# Editing a minibinder against an ImmA/IrrE family metallo-endopeptidase

The target is an ImmA/IrrE family metallo-endopeptidase from an Acidobacteriota bacterium.

Target sequence: MKHFSLSRIREVFPEFNKRPITENDFWRACKRFRIIVKQLPLSVDGYCERRRGRYYILINSRLTGYKWLHTALHEFCHFLFDAPDQNENYVFYRRPYDRDSIRDGMKRTVEARERFADAFALIAMLPMPELERLAHEDLTENHELLRLCQERIKVRADYGL

Starting binder: MKTFKEAVKEVIYFLGEDFGGKSLFEFLEKYEKGDPSLEEAREFYSLLRLARQIYFSKNGGPDNNPELYEKMKKVLNEFFKELEEAIKEEEEE

Structure prediction before any mutation:
């Protein structure tokens, strides 16, 4: 069974899975942890790196709205759960791993970390109370939000949240 | 007419994993083994309402599958009544 450490997450986001975590919440968390956030044109949605003792989150400047926030929270999840156990100058890219460079076990671990970070971002953006609120709105023309809700519902099945 | 549980199972089967059916199926299993909490029932109702919108947004709206639309509408209405009754009973205690 897949598990979230809610106590660890809620030390940073006390309202996790109780109300939507906002862009302002993300900026405050980054300031608190001295994370350098850069927004610039990228070939990918975003990535994170640790360099000379500093942690960086880079977000594609073309992203807006839900896609921007999902990317930001996805990369912040890597800071919370993947960064403390890593050497300096580690870089996470948000794209498939090259199969030739990674053993199957290590490849599955990285893929599991990416799925976990996507799930984290979806729960943060669309907690169950928000899904309950949205269930009473007419979303038929909001295709992006409906797609996010569909993915969020799958996350609930996988993680029980 | 089929029982409420049988009607819910038909909707869940039709929706499949991609439209929230897995979460709905897990709730139904808990419901069959014992009463879910009021919170779980409210969550189930919300998920079913969203699943309907998700499904029909991708499948041509209600006109493309009017039988499924009416089944989902019936299930939602019946479940909502049960949920309202459960809420009232807890508030009166």
């Amino acid at each position: 069974m897949k598990h979230f450490s809610l106590s660890r997450i809620r030390e940073v986001f006390p309202e996790f899975n109780k109300r939507p975590i906002t862009e302002n919440d993300f900026w405050r968390a980054c300031k608190r942890f001295r994370i350098i956030v850069k927004q610039l044109p990228l070939s990918v949605d975003g990535y994170c790196e640790r360099r000379r003792g500093r942690y960086y989150i880079l977000i594609n400047s073309r992203l807006t709205g839900y896609k921007w926030l999902h990317t930001a929270l996805h990369e912040f999840c890597h800071f919370l759960f993947d960064a403390p156990d890593q050497n300096e100058n580690y870089v996470f890219y948000r794209r498939p791993y090259d199969r030739d460079s990674i053993r199957d076990g290590m490849k599955r671990t990285v893929e599991a970390r990416e799925r976990f970070a996507d799930a984290f971002a979806l729960i943060a953006m669309l907690p169950m109370p928000e899904l309950e609120r949205l269930a009473h709105e007419d979303l038929t023309e909001n295709h992006e939000l409906l797609r996010l809700c569909q993915e969020r519902i799958k996350v609930r099945a996988d993680y029980g949240l | 007419m089929k029982t409420f549980k049988e009607a819910v199972k038909e909707v869940i089967y039709f929706l499949g994993e991609d439209f929230g059916g897995k979460s709905l199926f897990e709730f139904l299993e808990k419901y069959e083994k014992g009463d879910p909490s009021l919170e779980e029932a409210r969550e189930f109702y919300s998920l079913l309402r969203l699943a309907r919108q998700i499904y029909f947004s991708k499948n041509g709206g209600p006109d493309n599958n009017p039988e499924l639309y009416e089944k989902m509408k019936k299930v939602l209405n019946e479940f909502f009544k049960e949920l309202e009754e459960a809420i009232k009973e807890e508030e009166e205690e």

Every structure and binding effect here is predicted, and none has been measured.

## Step 1: D18K/L47K

Problem: Binder D18 makes a backbone hydrogen bond to target Q150, while binder L47 rests against target M128, I153 and R156. (Residues numbered above 93 always belong to the target.) Would you expect D18K/L47K to loosen the binder's hold?

Solution: Yes, the predicted hold loosens, so the start remains the running best. K18 keeps the hydrogen bond, but K47 retains only I153. A charge in this largely hydrophobic patch is a plausible cause, though the edits are not tested separately.

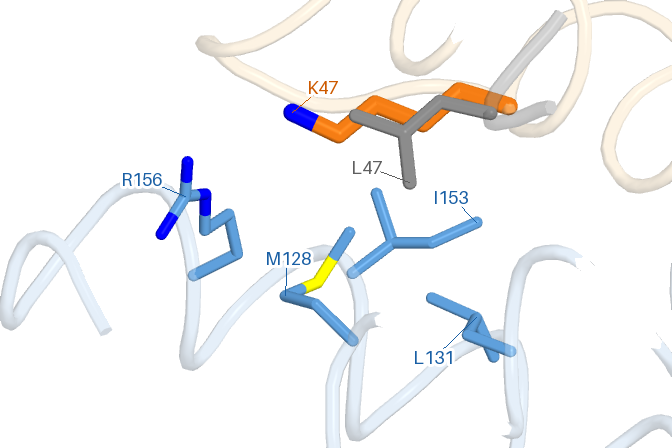
L47K near target M128, L131, I153 and R156, with the old side chain gray, the new one orange and target residues blue. Dashes in these pictures mark polar contacts in a single prediction; the text goes by what most predictions agree on, which may be fewer bonds.

## Step 2: K58M

Problem: K58, in the binder's third helix, hydrogen-bonds to target Q150. If the running best acquires K58M, which way does binding move?

Solution: Probably nowhere; the prediction stays about flat, and K58 stays. Methionine lies against R147 and Q150, perhaps making up for the lost hydrogen bond.

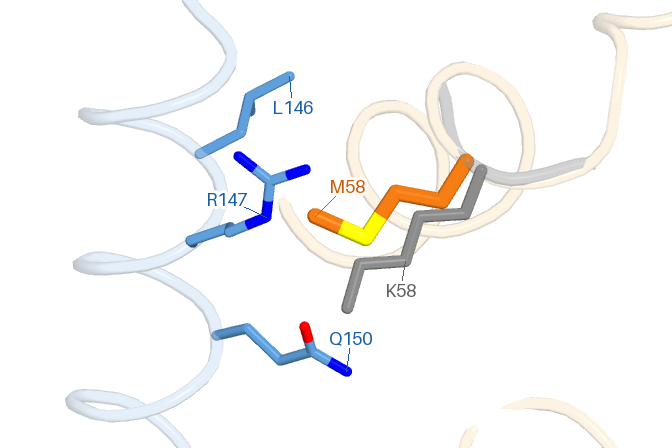
K58M near target L146, R147 and Q150.

## Step 3: D18K/S46A

Problem: D18 has its backbone bond to target Q150, and S46 sits against target E132. Is D18K/S46A bad news for binding?

Solution: Neither good nor bad, by prediction, and the pair is left behind. K18 makes no lasting contact, while A46 still meets E132, suggesting that the serine hydroxyl is dispensable.

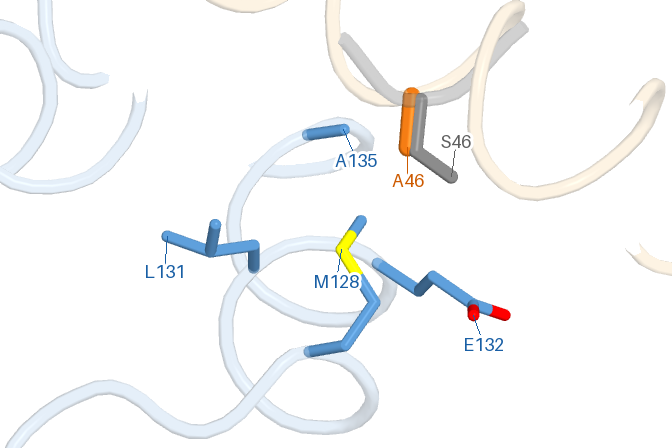
S46A near target M128, L131, E132 and A135.

## Step 4: R49H

Problem: R49, in the third helix, leans on target A135 and hydrogen-bonds to its backbone. Would you expect R49H to loosen the hold?

Solution: Yes, the modelled hold loosens, and arginine stays. Histidine keeps the hydrogen bond but loses the packing, even as binder S57 gains a bond to target H143. A rigid ring may follow this surface less well than a flexible chain.

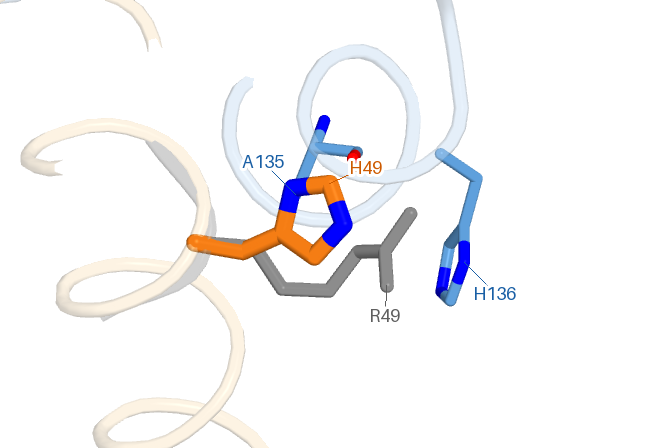
R49H near target A135 and H136.

## Step 5: E17D

Problem: E17, in the first helix, only grazes target K154. With E17D, which way does binding move?

Solution: Predicted binding stays about level, and the edit is dropped. The shorter acid loses touch with the target, while binder Y45 meets H136. Position 17 seems too peripheral to matter much.

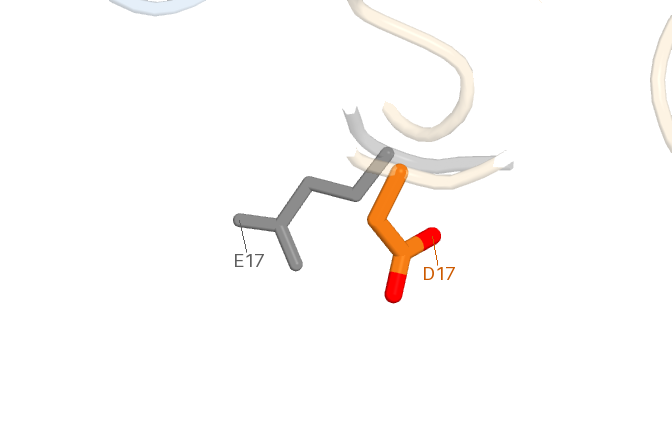
E17D, with no target residue close enough to draw.

## Step 6: F19L/E26Q

Problem: F19 in the first helix brushes target Q150, and E26 in the second brushes target A157. Is F19L/E26Q bad news for binding?

Solution: No, the prediction is good news, and this becomes the running best. L19 still only skims Q150, while Q26 settles against A157 and hydrogen-bonds to its backbone. An amide can donate a hydrogen bond where a carboxylate cannot, but either edit could be responsible for the gain.

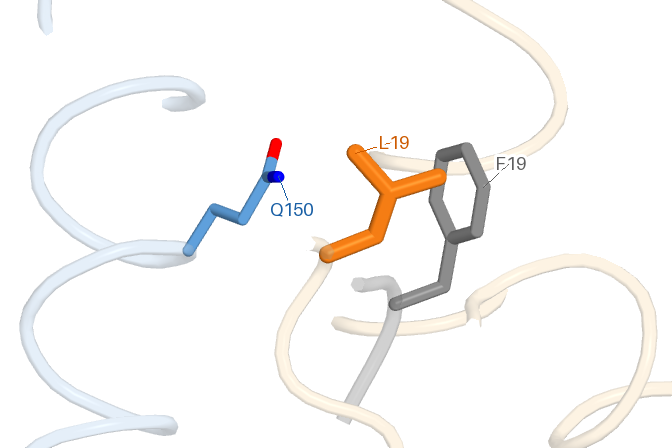
F19L near target Q150.

## Step 7: R52F/K58Q

Problem: R52 has no lasting target contact, and K58 now only grazes target Q150. Would you expect R52F/K58Q to loosen the hold?

Solution: Yes, the computed hold loosens, and both edits are discarded. F52 finds no partner, while Q58 hydrogen-bonds to Q150 and S57 to H143. These contacts do not explain the decline.

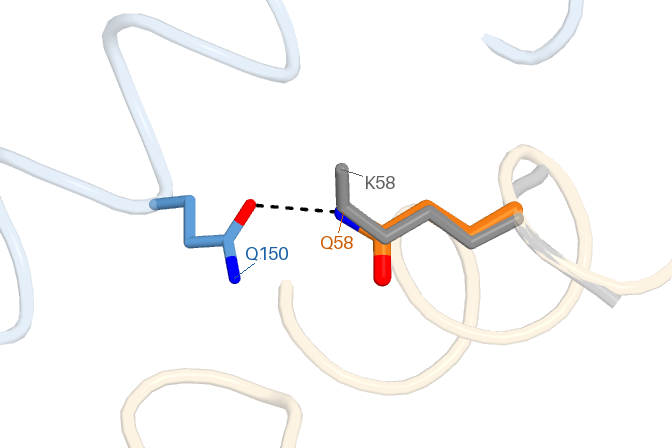
K58Q near target Q150.

## Step 8: Q26F/E43W

Problem: Q26 bonds to target A157. E43, in the third helix, touches target M128 and forms a salt bridge with R156, despite the like charge of E132 nearby. Where does Q26F/E43W take binding?

Solution: Downward, most likely, so the running best stands. F26 hardly reaches A157, and W43 lies against M128 and R156 but cannot form a salt bridge. Binder K22 also loses a salt bridge to target D158. The missing polar contacts may outweigh the added bulk, though neither edit is isolated.

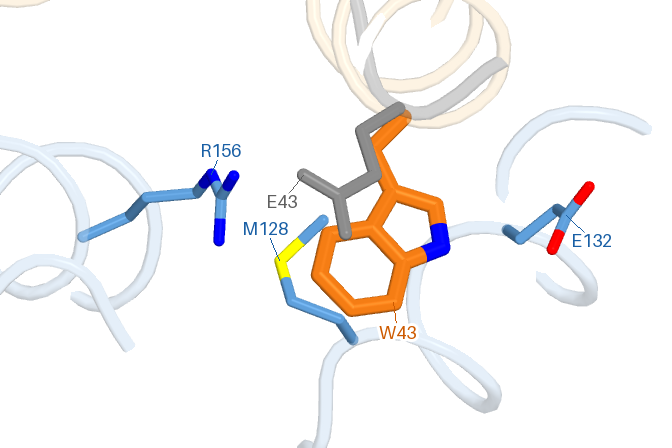
E43W near target M128, E132 and R156.

## Step 9: F56V

Problem: F56, in the third helix, makes no consistent contact with the target. Is F56V bad news for binding?

Solution: Yes, it is predicted to be, and F56 stays. Valine reaches T140 and S57 bonds to H143, so the contacts offer no explanation. Phenylalanine may support the binder's own fold, and valine is a poorer helix former.

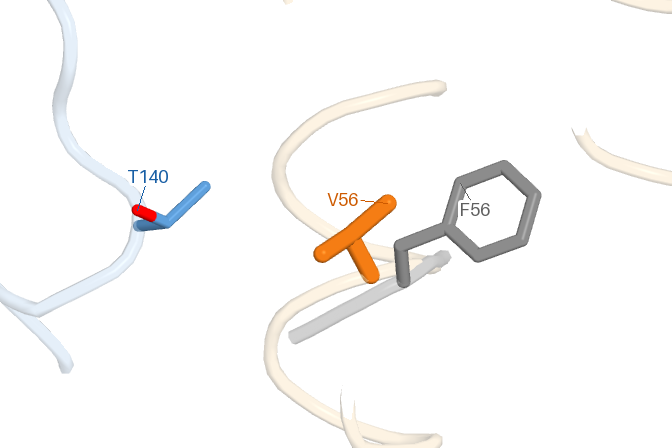
F56V near target T140.

## Step 10: Q26V

Problem: Q26 rests on target A157 and bonds to its backbone. Would you expect Q26V to loosen the hold?

Solution: No, the predicted hold is about unchanged, and Q26 is retained. Valine loses touch with the target, and the K22 bridge to D158 disappears. Neither contact seems essential, which cautions against crediting step 6 to the Q26 hydrogen bond.

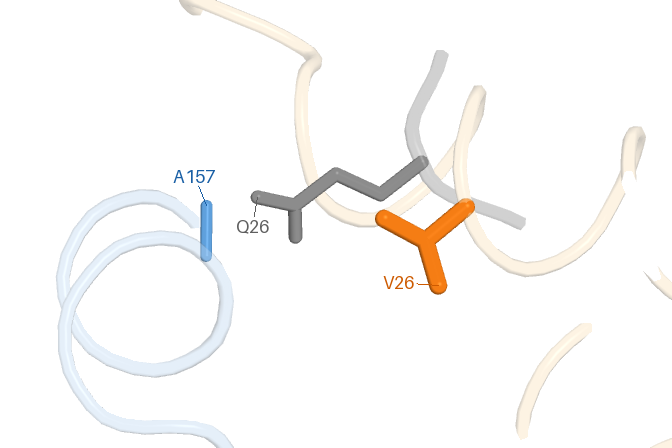
Q26V near target A157.

## Step 11: R49F

Problem: R49 offers target A135 both packing and a hydrogen bond. If the running best acquires R49F, which way does binding move?

Solution: Sharply downward in the prediction, so R49 stays. Phenylalanine touches A135 but cannot bond to its backbone; S57 gains H143 and K22 loses D158. With histidine also faring worse, rings seem poorly suited here.

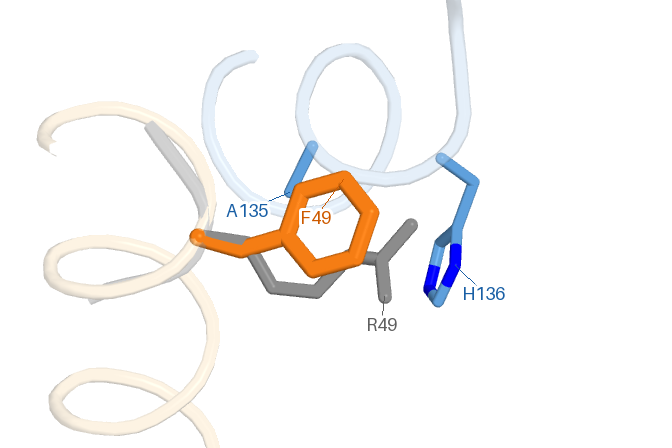
R49F near target A135 and H136.

## Step 12: S46Y

Problem: The small S46 touches only target E132. Is S46Y bad news for binding?

Solution: Yes, the modelled news is bad, and serine stays. Tyrosine reaches M128, L131, E132 and A135, but binder L47 loses M128 and R156. The large ring probably crowds out its neighbour, a problem alanine would avoid.

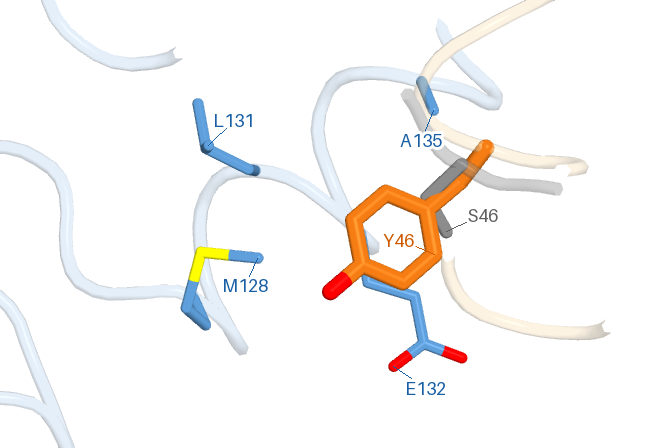
S46Y near target M128, L131, E132 and A135.

## Step 13: G21L

Problem: G21, in the loop between the first two helices, has no lasting target contact. Would you expect G21L to loosen the hold?

Solution: No, the predicted hold tightens, and G21L joins the running best. Leucine nestles against target I153, probably extending the hydrophobic interface. Elsewhere, L19 takes over from D18 in bonding to Q150, Q53 reaches L146, S57 bonds to H143, and K22 releases A157 and D158. The S57 bond also appears in poorer designs, so it is unlikely to explain the gain alone.

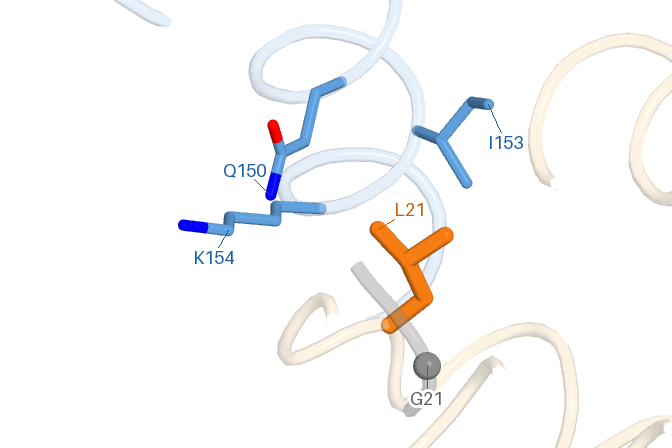
G21L near target Q150, I153 and K154.

## Step 14: L19N/E43K

Problem: L19 makes a backbone bond to target Q150, and E43 sits on target M128 between E132 and its salt-bridge partner R156. Where does L19N/E43K take binding?

Solution: Downward, most likely, and the pair is not kept. N19 loses contact, and K43 still touches M128 but faces the like charge of R156. Binder L21 and S23 release I153 and Q26 loses its bond, although F27 and R49 gain contacts. Repulsion may shift the binder, but L19N could also contribute.

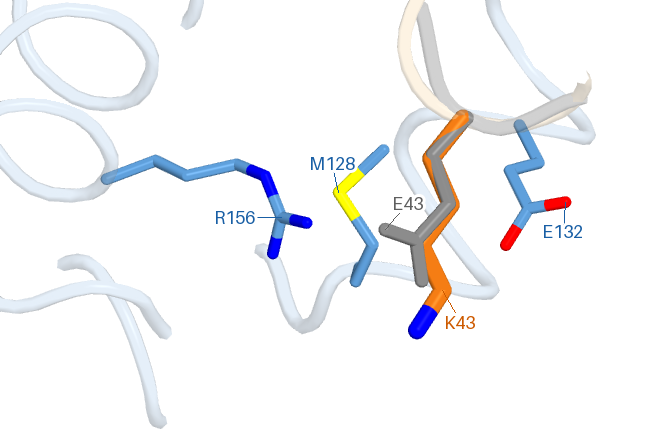
E43K near target M128, E132 and R156.

## Step 15: R49V

Problem: R49 still lies against target A135 and bonds to its backbone. Is R49V bad news for binding?

Solution: Neither good nor bad, by prediction, so the running best stands. Valine keeps the packing without the hydrogen bond. Although the background now includes L21, this suggests that ring shape, more than lost charge or bonding, explains the earlier results at this position.

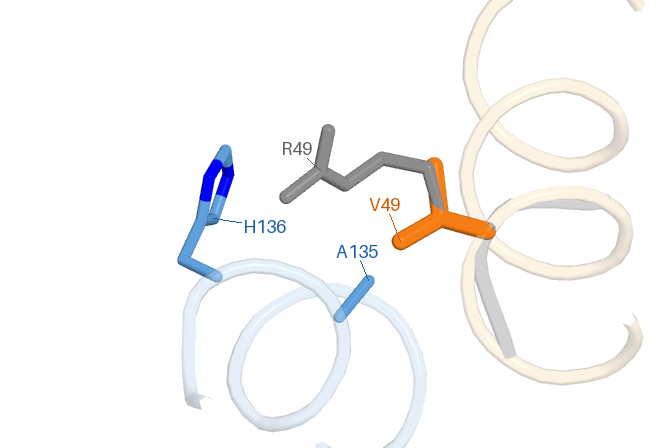
R49V near target A135 and H136.

## The best design

The best design carries F19L/G21L/E26Q. Its predicted binding is far better than the start's, and its interface is modelled with confidence.

Final binder: MKTFKEAVKEVIYFLGEDLGLKSLFQFLEKYEKGDPSLEEAREFYSLLRLARQIYFSKNGGPDNNPELYEKMKKVLNEFFKELEEAIKEEEEE

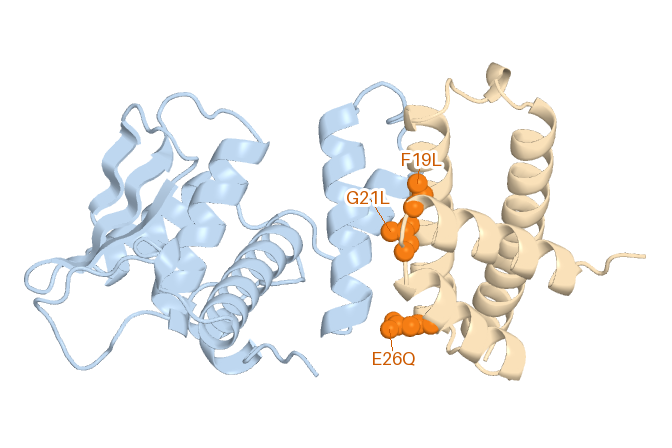
The final complex, with the target pale blue, the binder pale orange and side chains that differ from the start as orange spheres.

## What this target wants

The predictions favor a hydrophobic centre: binder L47 on target M128 and I153, L50 on L131, L134 and A135, and I54 on L146, C149 and Q150. Loop residue L21 extends it at I153 and is the only edit that helps on its own.

Around this centre, the model pairs binder R42 with target E132 and E43 with R156. Q53 bonds to the backbone of E137, L139 and T140, S57 to H143, and K58 to Q150. The side chains at 42, 50, 53, 54 and 57 are never varied, so their importance is inferred from contacts.

The predictions also favor a small residue at 46, arginine or valine at 49, and phenylalanine at 56, with some freedom at 17, 26 and 58. They argue against rings at 49, tyrosine at 46 and valine at 56. Less certainly, since these come from paired edits, they disfavor a charge at 47 and replacing the acid at 43.